Our target is a Fido domain-containing protein from the fungus Elsinoe, or possibly one domain of it. The site is a mostly helical surface with an adjoining loop, where charged side chains surround a tryptophan and a tyrosine.

Here is the target: MATIRSTHFLTAANVQTLHRLIMGMEIPLSQPSMLSSACESPANLQHYTGETNKFQIASHLAEKVARNHPFQDGNKRTSLLAADVFLRLNGAHLSVGGSQAIDELANAQVNVVTGRWTGEELGKYYQKIGTH

And here is the starting nanobody: QVQLVESGGGLVQAGGSLRLSCAASGLSFSIYSMGWFRQAPGKEREFVAAISVFDSTNYADSVKGRFTISRDNSKNTQYLQMNSLKPEDTAVYYCAARNRPTASRGNDYDYWGQGTQVTVSS

Predicted complex (target, then binder):
């Protein structure tokens, strides 16, 4: 039987856990179906397009969590952490050294939500600053 | 509050070189595309050079091969190296930053510096 390497995707429960860690408390989901949709979308991207670039899949996850706005607060920070955790589960990571790099990543996320950047451009940026 | 401050302008003889710098505060150049524009007296501001977030560069035909745009994100500074200067390069040079990953030849930049004078004598 051939060895099959598969992408490890985050679940809604995983992202809720990351959100709770960021906020330091349990904050109820305002839109649970929007979180589920955001967490399923990266697997759908890979399935539909054949995308194999983990940084493109990570940026897609980040974009969907941010746009779907499933939490009352902390969606931007959660989307960034979810993307980094996704990358780490898949053998990569974002090279974030210090608060300035984190702020730059957060502002790039805002640019995607506001339409100044595309999700694909965010993925290129992740790849520029990421490590495999 | 965003500020872009140009420096490095001055008087230089034709054939000489200058290096312009543009330092930013209140924004990070690592996520902005950046450009240089210039305006000679009585003329409209014209595109000189730009660099994308991904380091793709673009130059006006009149400066290709003589000018090089670059940046140092660790210093939050962009540069325009100007070699083989001609009297036609005399202008006020403006640094610009665009909150998009792609650069533009147009004036649709979000932030602009005050300008630095470059004068190239014969």
């Amino acid at each position: 039987m051939a060895t099959i390497r598969s992408t490890h995707f985050l679940t809604a429960a995983n992202v809720q856990t990351l959100h709770r860690l960021i906020m330091g408390m349990e904050i109820p989901l305002s839109q649970p179906s929007m979180l589920s949709s955001a967490c399923e979308s990266p697997a759908n991207l890979q399935h539909y397009t054949g995308e194999t670039n983990k940084f493109q899949i990570a940026s897609h996850l980040a974009e969907k969590v941010a746009r779907n706005h499933p939490f009352q607060d902390g969606n931007k920070r959660t989307s960034l952490l979810a993307a980094d955790v996704f990358l780490r589960l898949n053998g990569a990571h974002l090279s974030v050294g210090g608060s300035q790099a984190i702020d730059e990543l957060a502002n790039a996320q805002v640019n995607v939500v506001t339409g100044r950047w595309t999700g694909e451009e965010l993925g290129k940026y992740y790849q520029k600053i990421g490590t495999h | 509050q965003v500020q872009l401050v140009e420096s490095g302008g001055g008087l230089v003889q034709a054939g000489g070189s200058l290096r312009l710098s543009c330092a930013a505060s209140g924004l990070s150049f690592s996520i902005y595309s950046m450009g240089w524009f210039r305006q000679a007296p009585g003329k409209e501001r014209e595109f000189v050079a730009a660099i994308s977030v991904f380091d793709s560069t673009n130059y006006a035909d009149s400066v290709k091969g003589r000018f090089t745009i670059s940046r140092d994100n660790s210093k939050n500074t962009q540069y325009l190296q100007m070699n083989s200067l001609k009297p036609e390069d005399t202008a006020v040079y403006y640094c610009a930053a665009r909150n998009r990953p792609t650069a533009s030849r147009g004036n649709d930049y979000d932030y602009w510096g005050q300008g630095t004078q470059v004068t190239v004598s014969s």

The structures and binding outcomes we discuss are all computed predictions, not measurements. Numbering runs sequentially along each chain, with no antibody scheme. Replacements are always in the binder, and the partners they touch belong to the target. Each candidate is built from, and compared with, the best design so far, which we call the template.

We begin with D55I, in CDR2, where the aspartate forms a salt bridge with the target's Lys128. Predicted binding is far weaker, and no reliable pose emerges. Isoleucine cannot pair with a positive charge, so the lost bridge is the likely cause.

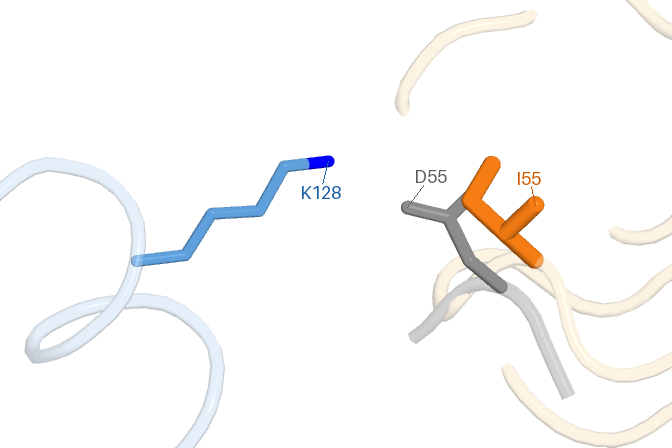
D55I beside target Lys128, with the old side chain gray, the new one orange and the target blue. Each close-up shows one of several predicted models, with close polar atoms joined by dashes; the text follows the consensus of the predictions, so the two can differ.

Next come F54L, N99Y and R100E. Phe54, in CDR2, rests against the target's Glu121, Lys124 and Tyr125. In CDR3, Asn99 hydrogen-bonds to Asn111, and both it and Arg100 engage the target's Arg116. This candidate ranks far lower. It cannot be placed with confidence, and with several contacts disturbed together, no one replacement takes the blame.

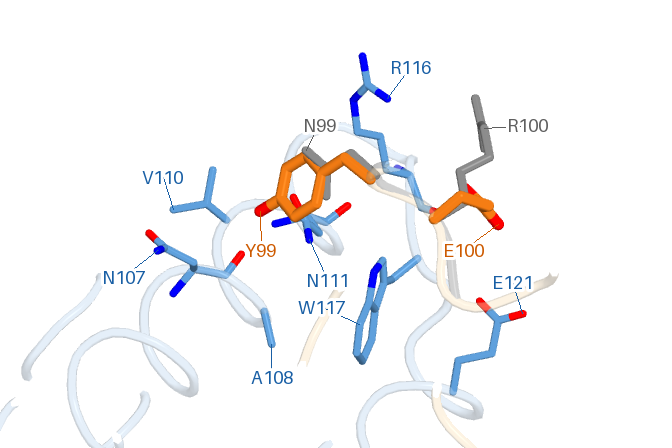
N99Y and R100E, overlaid on the template's pose, near target Asn111, Arg116 and Trp117.

Consider P101A, at a CDR3 proline lying against the target's Trp117 and Glu121. The candidate outperforms the start in silico and becomes the template. Alanine keeps both partners, while the binder's Asp110 loses a salt bridge to Arg116, so the contacts don't explain the gain. Perhaps the loop settles more easily without proline's rigid ring.

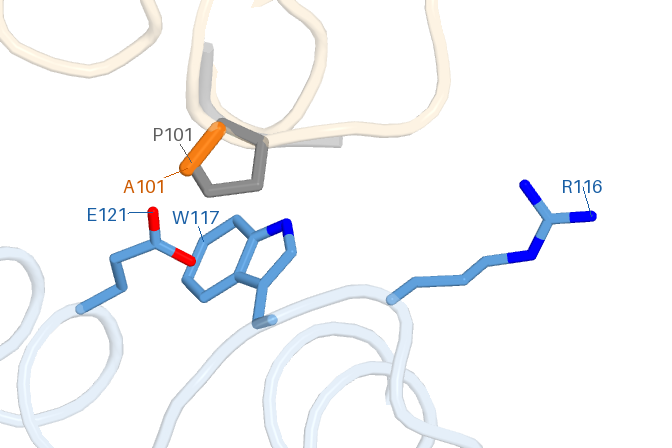
P101A with target Arg116, Trp117 and Glu121.

Staying in CDR3, we have R100G, N107G and D108G. Arg100 now lies against the target's Arg116 and hydrogen-bonds to the backbone of Gly115, while the binder's Asn107 and Asp108 have no lasting partners. The result ranks lower. Gly100 only grazes the target and the other glycines stay clear, though the binder's Asp110 regains its bridge. So much glycine may leave the loop too flexible.

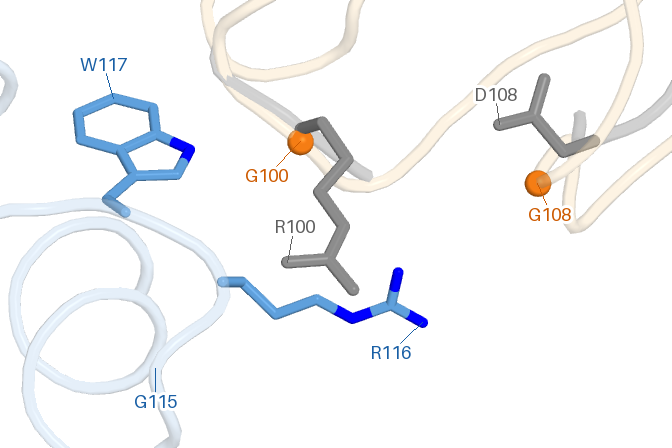
R100G and D108G, shown with target Gly115, Arg116 and Trp117.

Now take V53S, R98S and N99Q. Val53, in CDR2, touches the target's Trp117 and makes a backbone hydrogen bond to Lys128. Arg98 has no stable contact, and Asn99 meets Asn111 and Arg116. Predicted binding is stronger, and all three replacements carry forward. Ser53 keeps valine's contacts and Ser98 stays clear. Gln99 gives up Asn111 but hydrogen-bonds to Arg116 and makes a backbone bond with Trp117, while the binder's Thr102 gains a bond to Glu121. Glutamine's longer reach may suit the target's loop, though its effect isn't isolated.

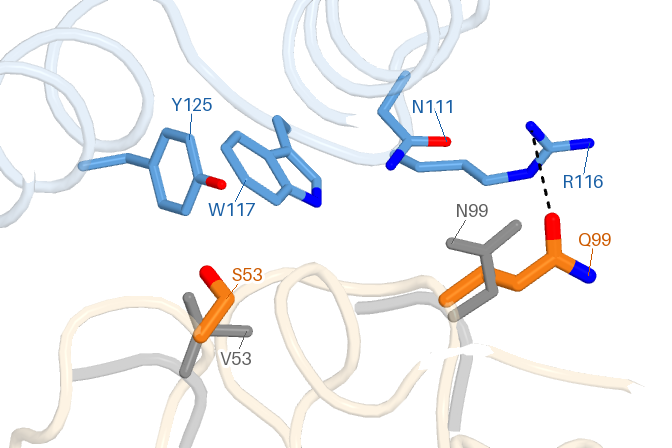
V53S and N99Q among target Asn111, Arg116, Trp117 and Tyr125.

What about I31L, S53Q and R100Y? Ile31, in CDR1, sits against the target's Glu104, Asn107 and Tyr125. Ser53 lies on Trp117, and Arg100 now just brushes Arg116 and Trp117. This candidate underperforms badly in silico, with no dependable pose. Crowding near the tryptophan is one plausible reason.

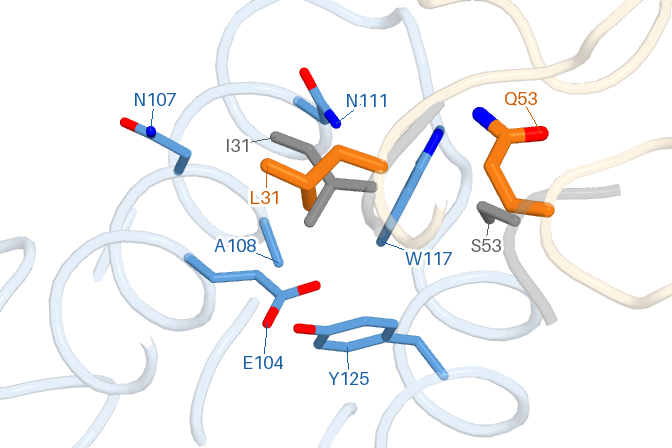
I31L and S53Q near target Glu104, Trp117 and Tyr125.

Another candidate combines S28I, I31V and S53N. Ser28, in CDR1, hydrogen-bonds to the target's Glu104, which Ile31 also touches, and Ser53 contacts Trp117 and Lys128. It ranks below the template. Ile28 leans on Glu104 without the bond, Val31 trades Asn107 for Trp117, and Asn53 keeps serine's partners. A bulky, greasy group at 28 may be a poor neighbor for the acid.

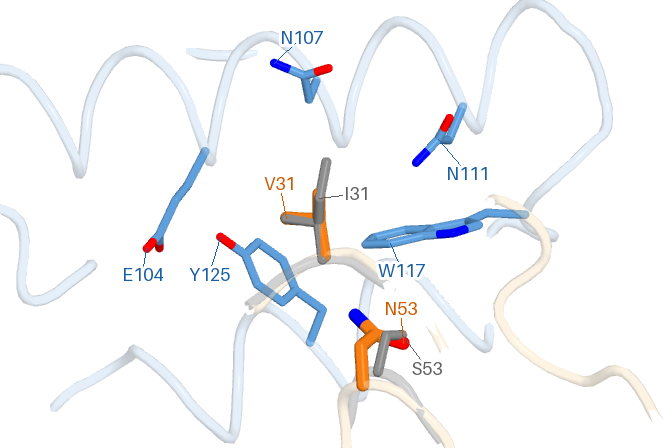
I31V and S53N with target Glu104, Asn107, Trp117 and Tyr125.

We turn to I31L, S53W and D55N. Ile31 contacts Glu104, Asn107 and Tyr125 on the target, Ser53 meets Trp117, and Asp55 pairs with Lys128. Predicted binding weakens sharply, and the pose becomes uncertain. Asparagine removes the charge at 55, as isoleucine did, and tryptophan may simply be too large for 53.

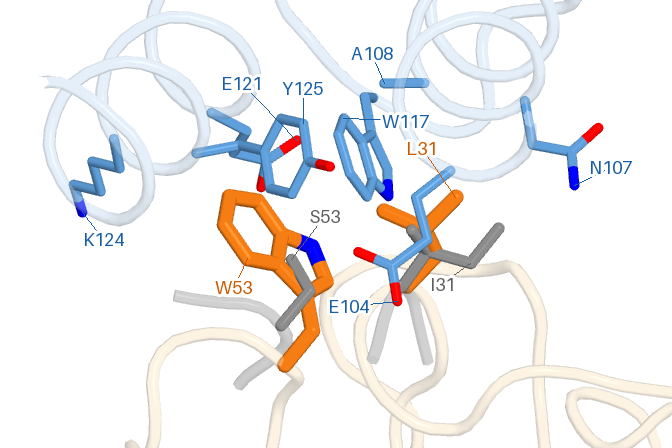
I31L and S53W beside target Glu104, Trp117, Glu121 and Tyr125.

Back in CDR3 are Q99Y, R100D and A101I. Gln99 bonds with the target's Arg116 and Trp117, Arg100 skims them, and Ala101 nestles against Trp117 and Glu121. The candidate falls far down the ranking and has no trustworthy pose. Larger side chains at 99 and 101 may not fit, and an acid near Arg116 doesn't rescue the combination.

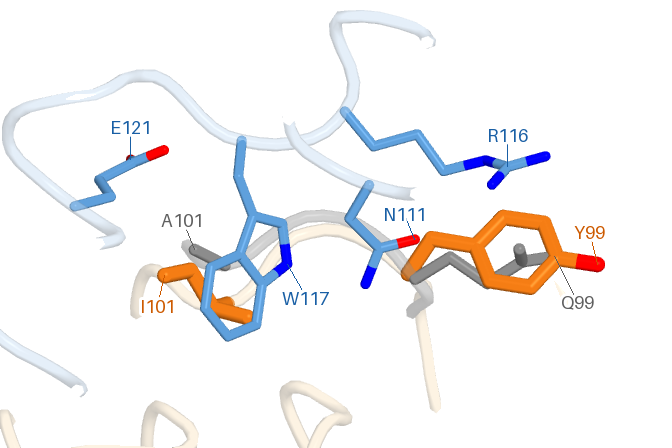
Q99Y and A101I, overlaid on the template's pose, with target Arg116, Trp117 and Glu121.

Then we have S30A, I31T and R100K. Ser30, in CDR1, hydrogen-bonds to the target's Glu104, Ile31 touches Glu104, Asn107 and Tyr125, and Arg100 has only glancing contact. In silico, this one underperforms. Ala30 touches Glu104 without bonding, Thr31 exchanges Tyr125 for Trp117, and Lys100 remains peripheral. Which change is responsible is unclear.

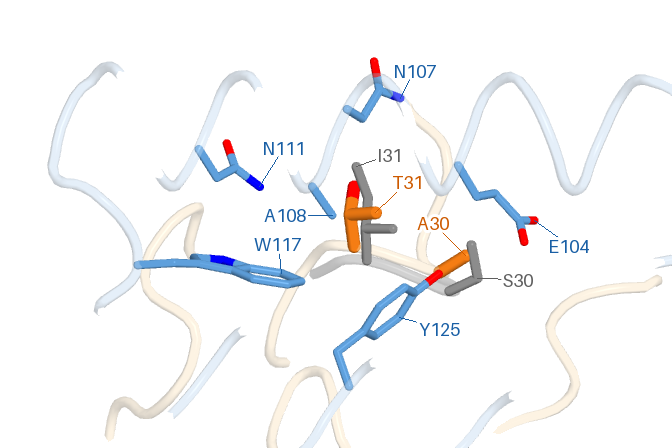
I31T and S30A near target Glu104, Asn107, Trp117 and Tyr125.

Look now at I31T, F54Q and D55E. Ile31 has those same partners, Phe54 lies across the target's Glu121 and Lys124, and Asp55 bridges to Lys128. Predicted binding is much weaker, with no convincing pose. Glutamate preserves the charge, so its extra length or the missing ring at 54 may be the trouble.

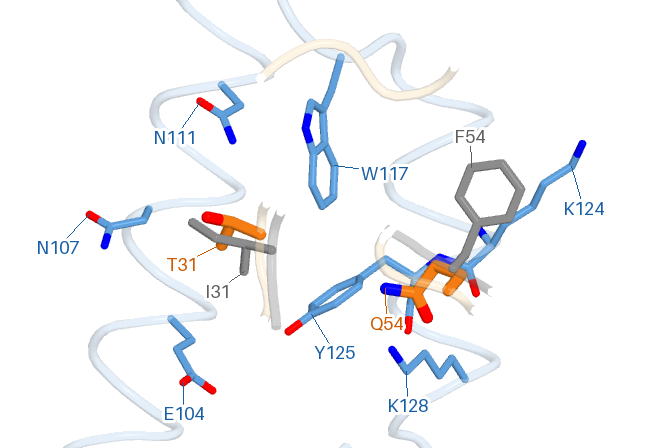
I31T and F54Q, overlaid on the template's pose, near target Glu104, Lys124 and Tyr125.

With S28N, S53T and F54Y, we alter the serine bonded to the target's Glu104, the serine on Trp117, and the ring against Glu121 and Lys124. The candidate ranks lower. Those contacts survive, but hydrogen bonds disappear between binder position 53 and Lys128, Ser30 and Glu104, and Thr102 and Glu121. Even modest additions of bulk may nudge the loops out of place.

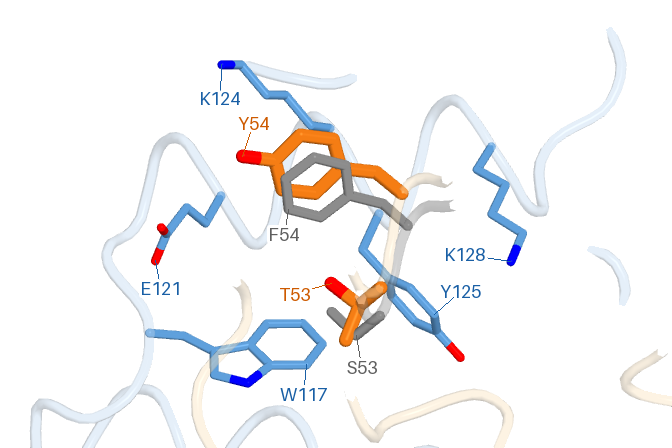
F54Y and S53T with target Trp117, Glu121, Lys124 and Lys128.

S30A by itself removes a hydroxyl that bonds to the target's Glu104. Predicted binding is essentially unchanged, and the template stays. Alanine still rests against the glutamate, so that bond seems dispensable here. This suggests that the earlier setback with S30A involves its companion replacements.

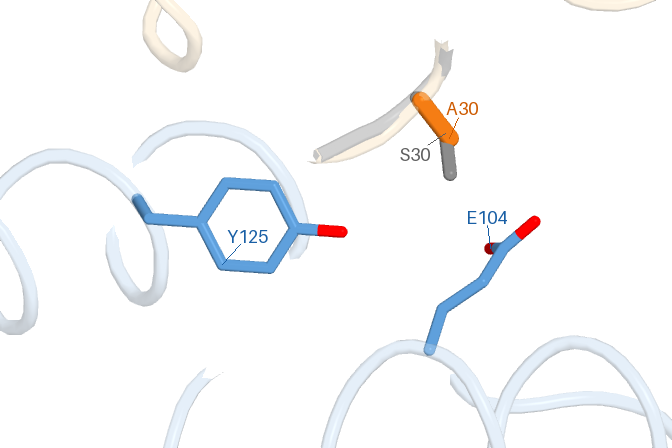
S30A beside target Glu104 and Tyr125.

Next are S28A, I31T and T102E. Ser28 bonds to the target's Glu104, Ile31 contacts Glu104, Asn107 and Tyr125, and Thr102, in CDR3, bonds to Glu121. This candidate ranks higher and becomes the template. Ala28 settles against Glu104 and Asn107. Thr31 touches Glu104, Ala108, Trp117 and Tyr125 and hydrogen-bonds to Asn107. The binder's Ser30 gains a bond to Tyr125, while Ser53 loses its bond to Lys128.

A closer CDR1 fit plausibly outweighs placing Glu102 near the target's similarly negative Glu121. Threonine is branched like isoleucine, but smaller and able to hydrogen-bond. Still, it also appears in two lower-ranked candidates, so any benefit seems to depend on its company.

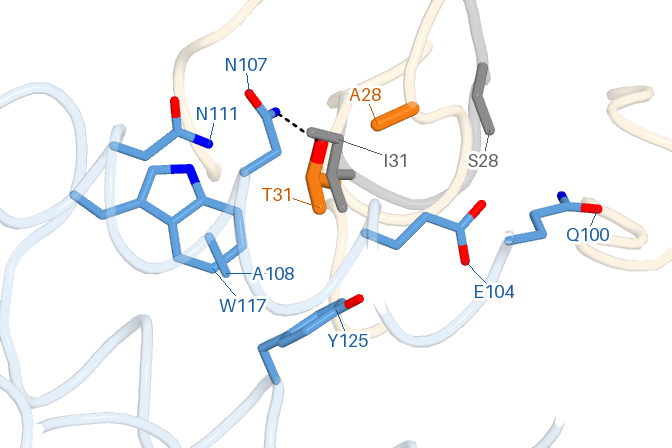
I31T and S28A among target Glu104, Asn107, Ala108, Trp117 and Tyr125.

T31P changes only that threonine, with its broad packing and its bond to the target's Asn107. Predicted binding is weaker. Proline keeps Ala108, Trp117 and Tyr125 but loses Glu104 and Asn107. The binder's Ala28 loses its packing and Ser30 its bond to Glu104, while Phe29 picks up the target's Gln100, Asp103 and Asn107. Proline, rigid and unable to donate a hydrogen bond, probably reshapes CDR1.

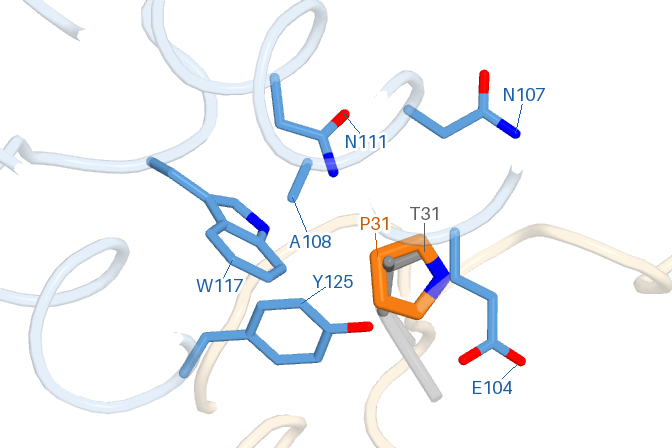
T31P with target Asn107, Ala108, Trp117 and Tyr125.

Now consider S53V, R100G and A103P. Ser53 touches the target's Trp117, Arg100 hardly reaches the surface, and Ala103, in CDR3, has no regular partner. The candidate underperforms by a wide margin in silico. Val53 adds Tyr125 and a backbone bond to Lys128, and the binder's Phe54 and Asp110 regain old contacts. However, Ala28 loses its packing and Ser30 its bond to Tyr125. Gly100 and Pro103 remain largely unengaged, so the cost may lie in CDR3's shape or the loosened CDR1.

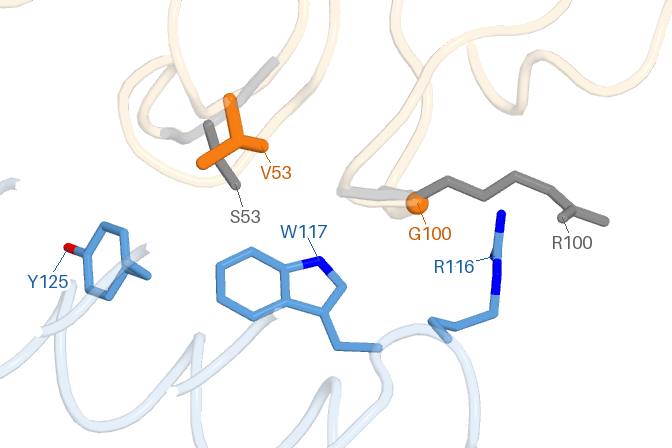
S53V and R100G near target Arg116, Trp117 and Tyr125.

What happens with S30F, T31S and F54E? Ser30 bonds to the target's Glu104 and Tyr125, Thr31 to Asn107, and Phe54 covers Glu121 and Lys124. The design ranks far lower and finds no settled pose. Phenylalanine may crowd position 30, serine lacks threonine's methyl group, and Glu54 could repel the target's Glu121.

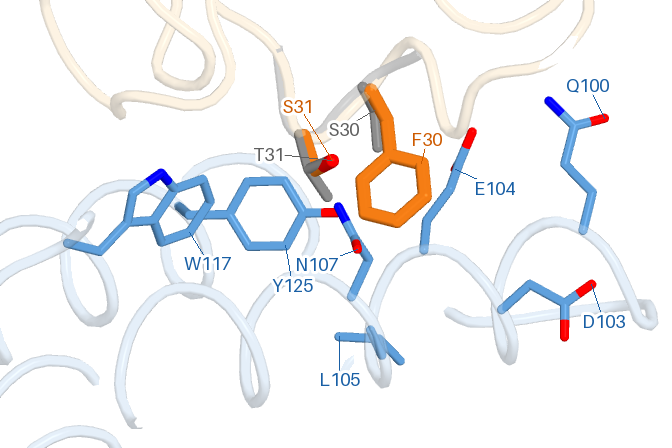
T31S and S30F, overlaid on the template's pose, with target Glu104, Asn107 and Tyr125.

Take S53V, E102K and N107L. Ser53 lies on the target's Trp117, Glu102 sits near Glu121, and the binder's Asn107 has no consistent contact. Predicted binding comes out weaker. Val53 again reaches Tyr125 and Lys128, and Phe54 regains Tyr125, but Asp55 loses its packing against Lys128. Neither Lys102 nor Leu107 engages the target, so reversing the charge yields no salt bridge. The contacts leave the decline largely unexplained.

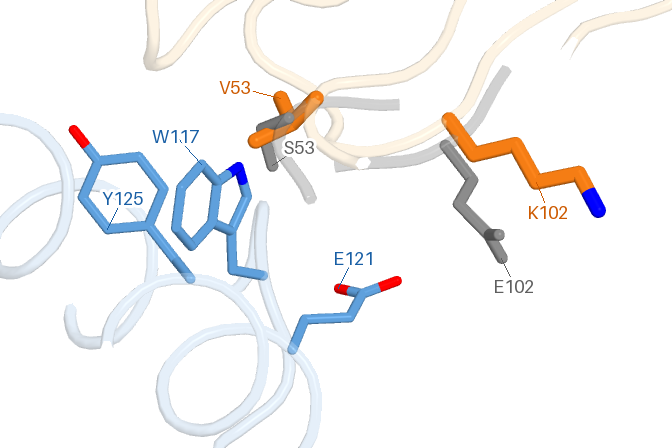
S53V and E102K with target Trp117, Glu121 and Tyr125.

The best design overall therefore carries S28A, I31T, V53S, R98S, N99Q, P101A and T102E. It ranks far above the start, with a confidently predicted interface that also includes a hydrogen bond from framework Asn76 to the target's Gln100.

Its sequence is: QVQLVESGGGLVQAGGSLRLSCAASGLAFSTYSMGWFRQAPGKEREFVAAISSFDSTNYADSVKGRFTISRDNSKNTQYLQMNSLKPEDTAVYYCAASQRAEASRGNDYDYWGQGTQVTVSS

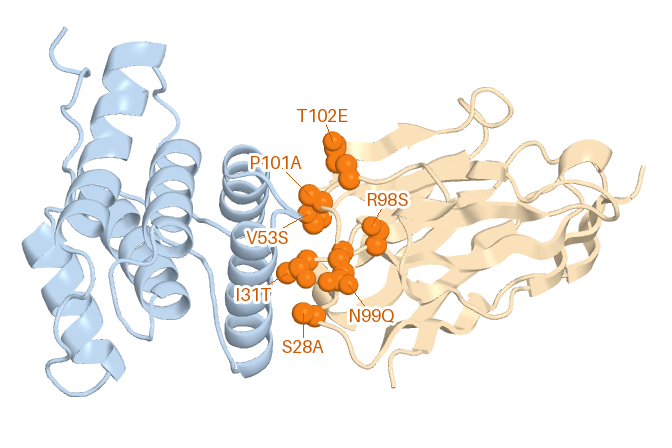
The final complex, with the target pale blue, the binder pale orange and the changed side chains as orange spheres.

So what does this target want? In CDR1, the predictions favor compact side chains facing the target's Glu104 and Asn107: alanine at 28, a small residue at 30 and, in that setting, threonine at 31. In CDR2, they favor serine at 53 against Trp117, phenylalanine at 54 across Glu121 and Lys124, and aspartate at 55 for Lys128. In CDR3, they favor glutamine at 99 along Arg116 and Trp117, and alanine at 101. The preferences at 31, 55 and 101 have support from single replacements, while the others rest mostly on combinations.

The predictions argue against losing the acid at 55 and against proline at 31 or 101. Less directly, they disfavor bulk around the target's Trp117, removing the ring at 54, and glycine at 100. And they remind us that a candidate can gain contacts and still rank lower.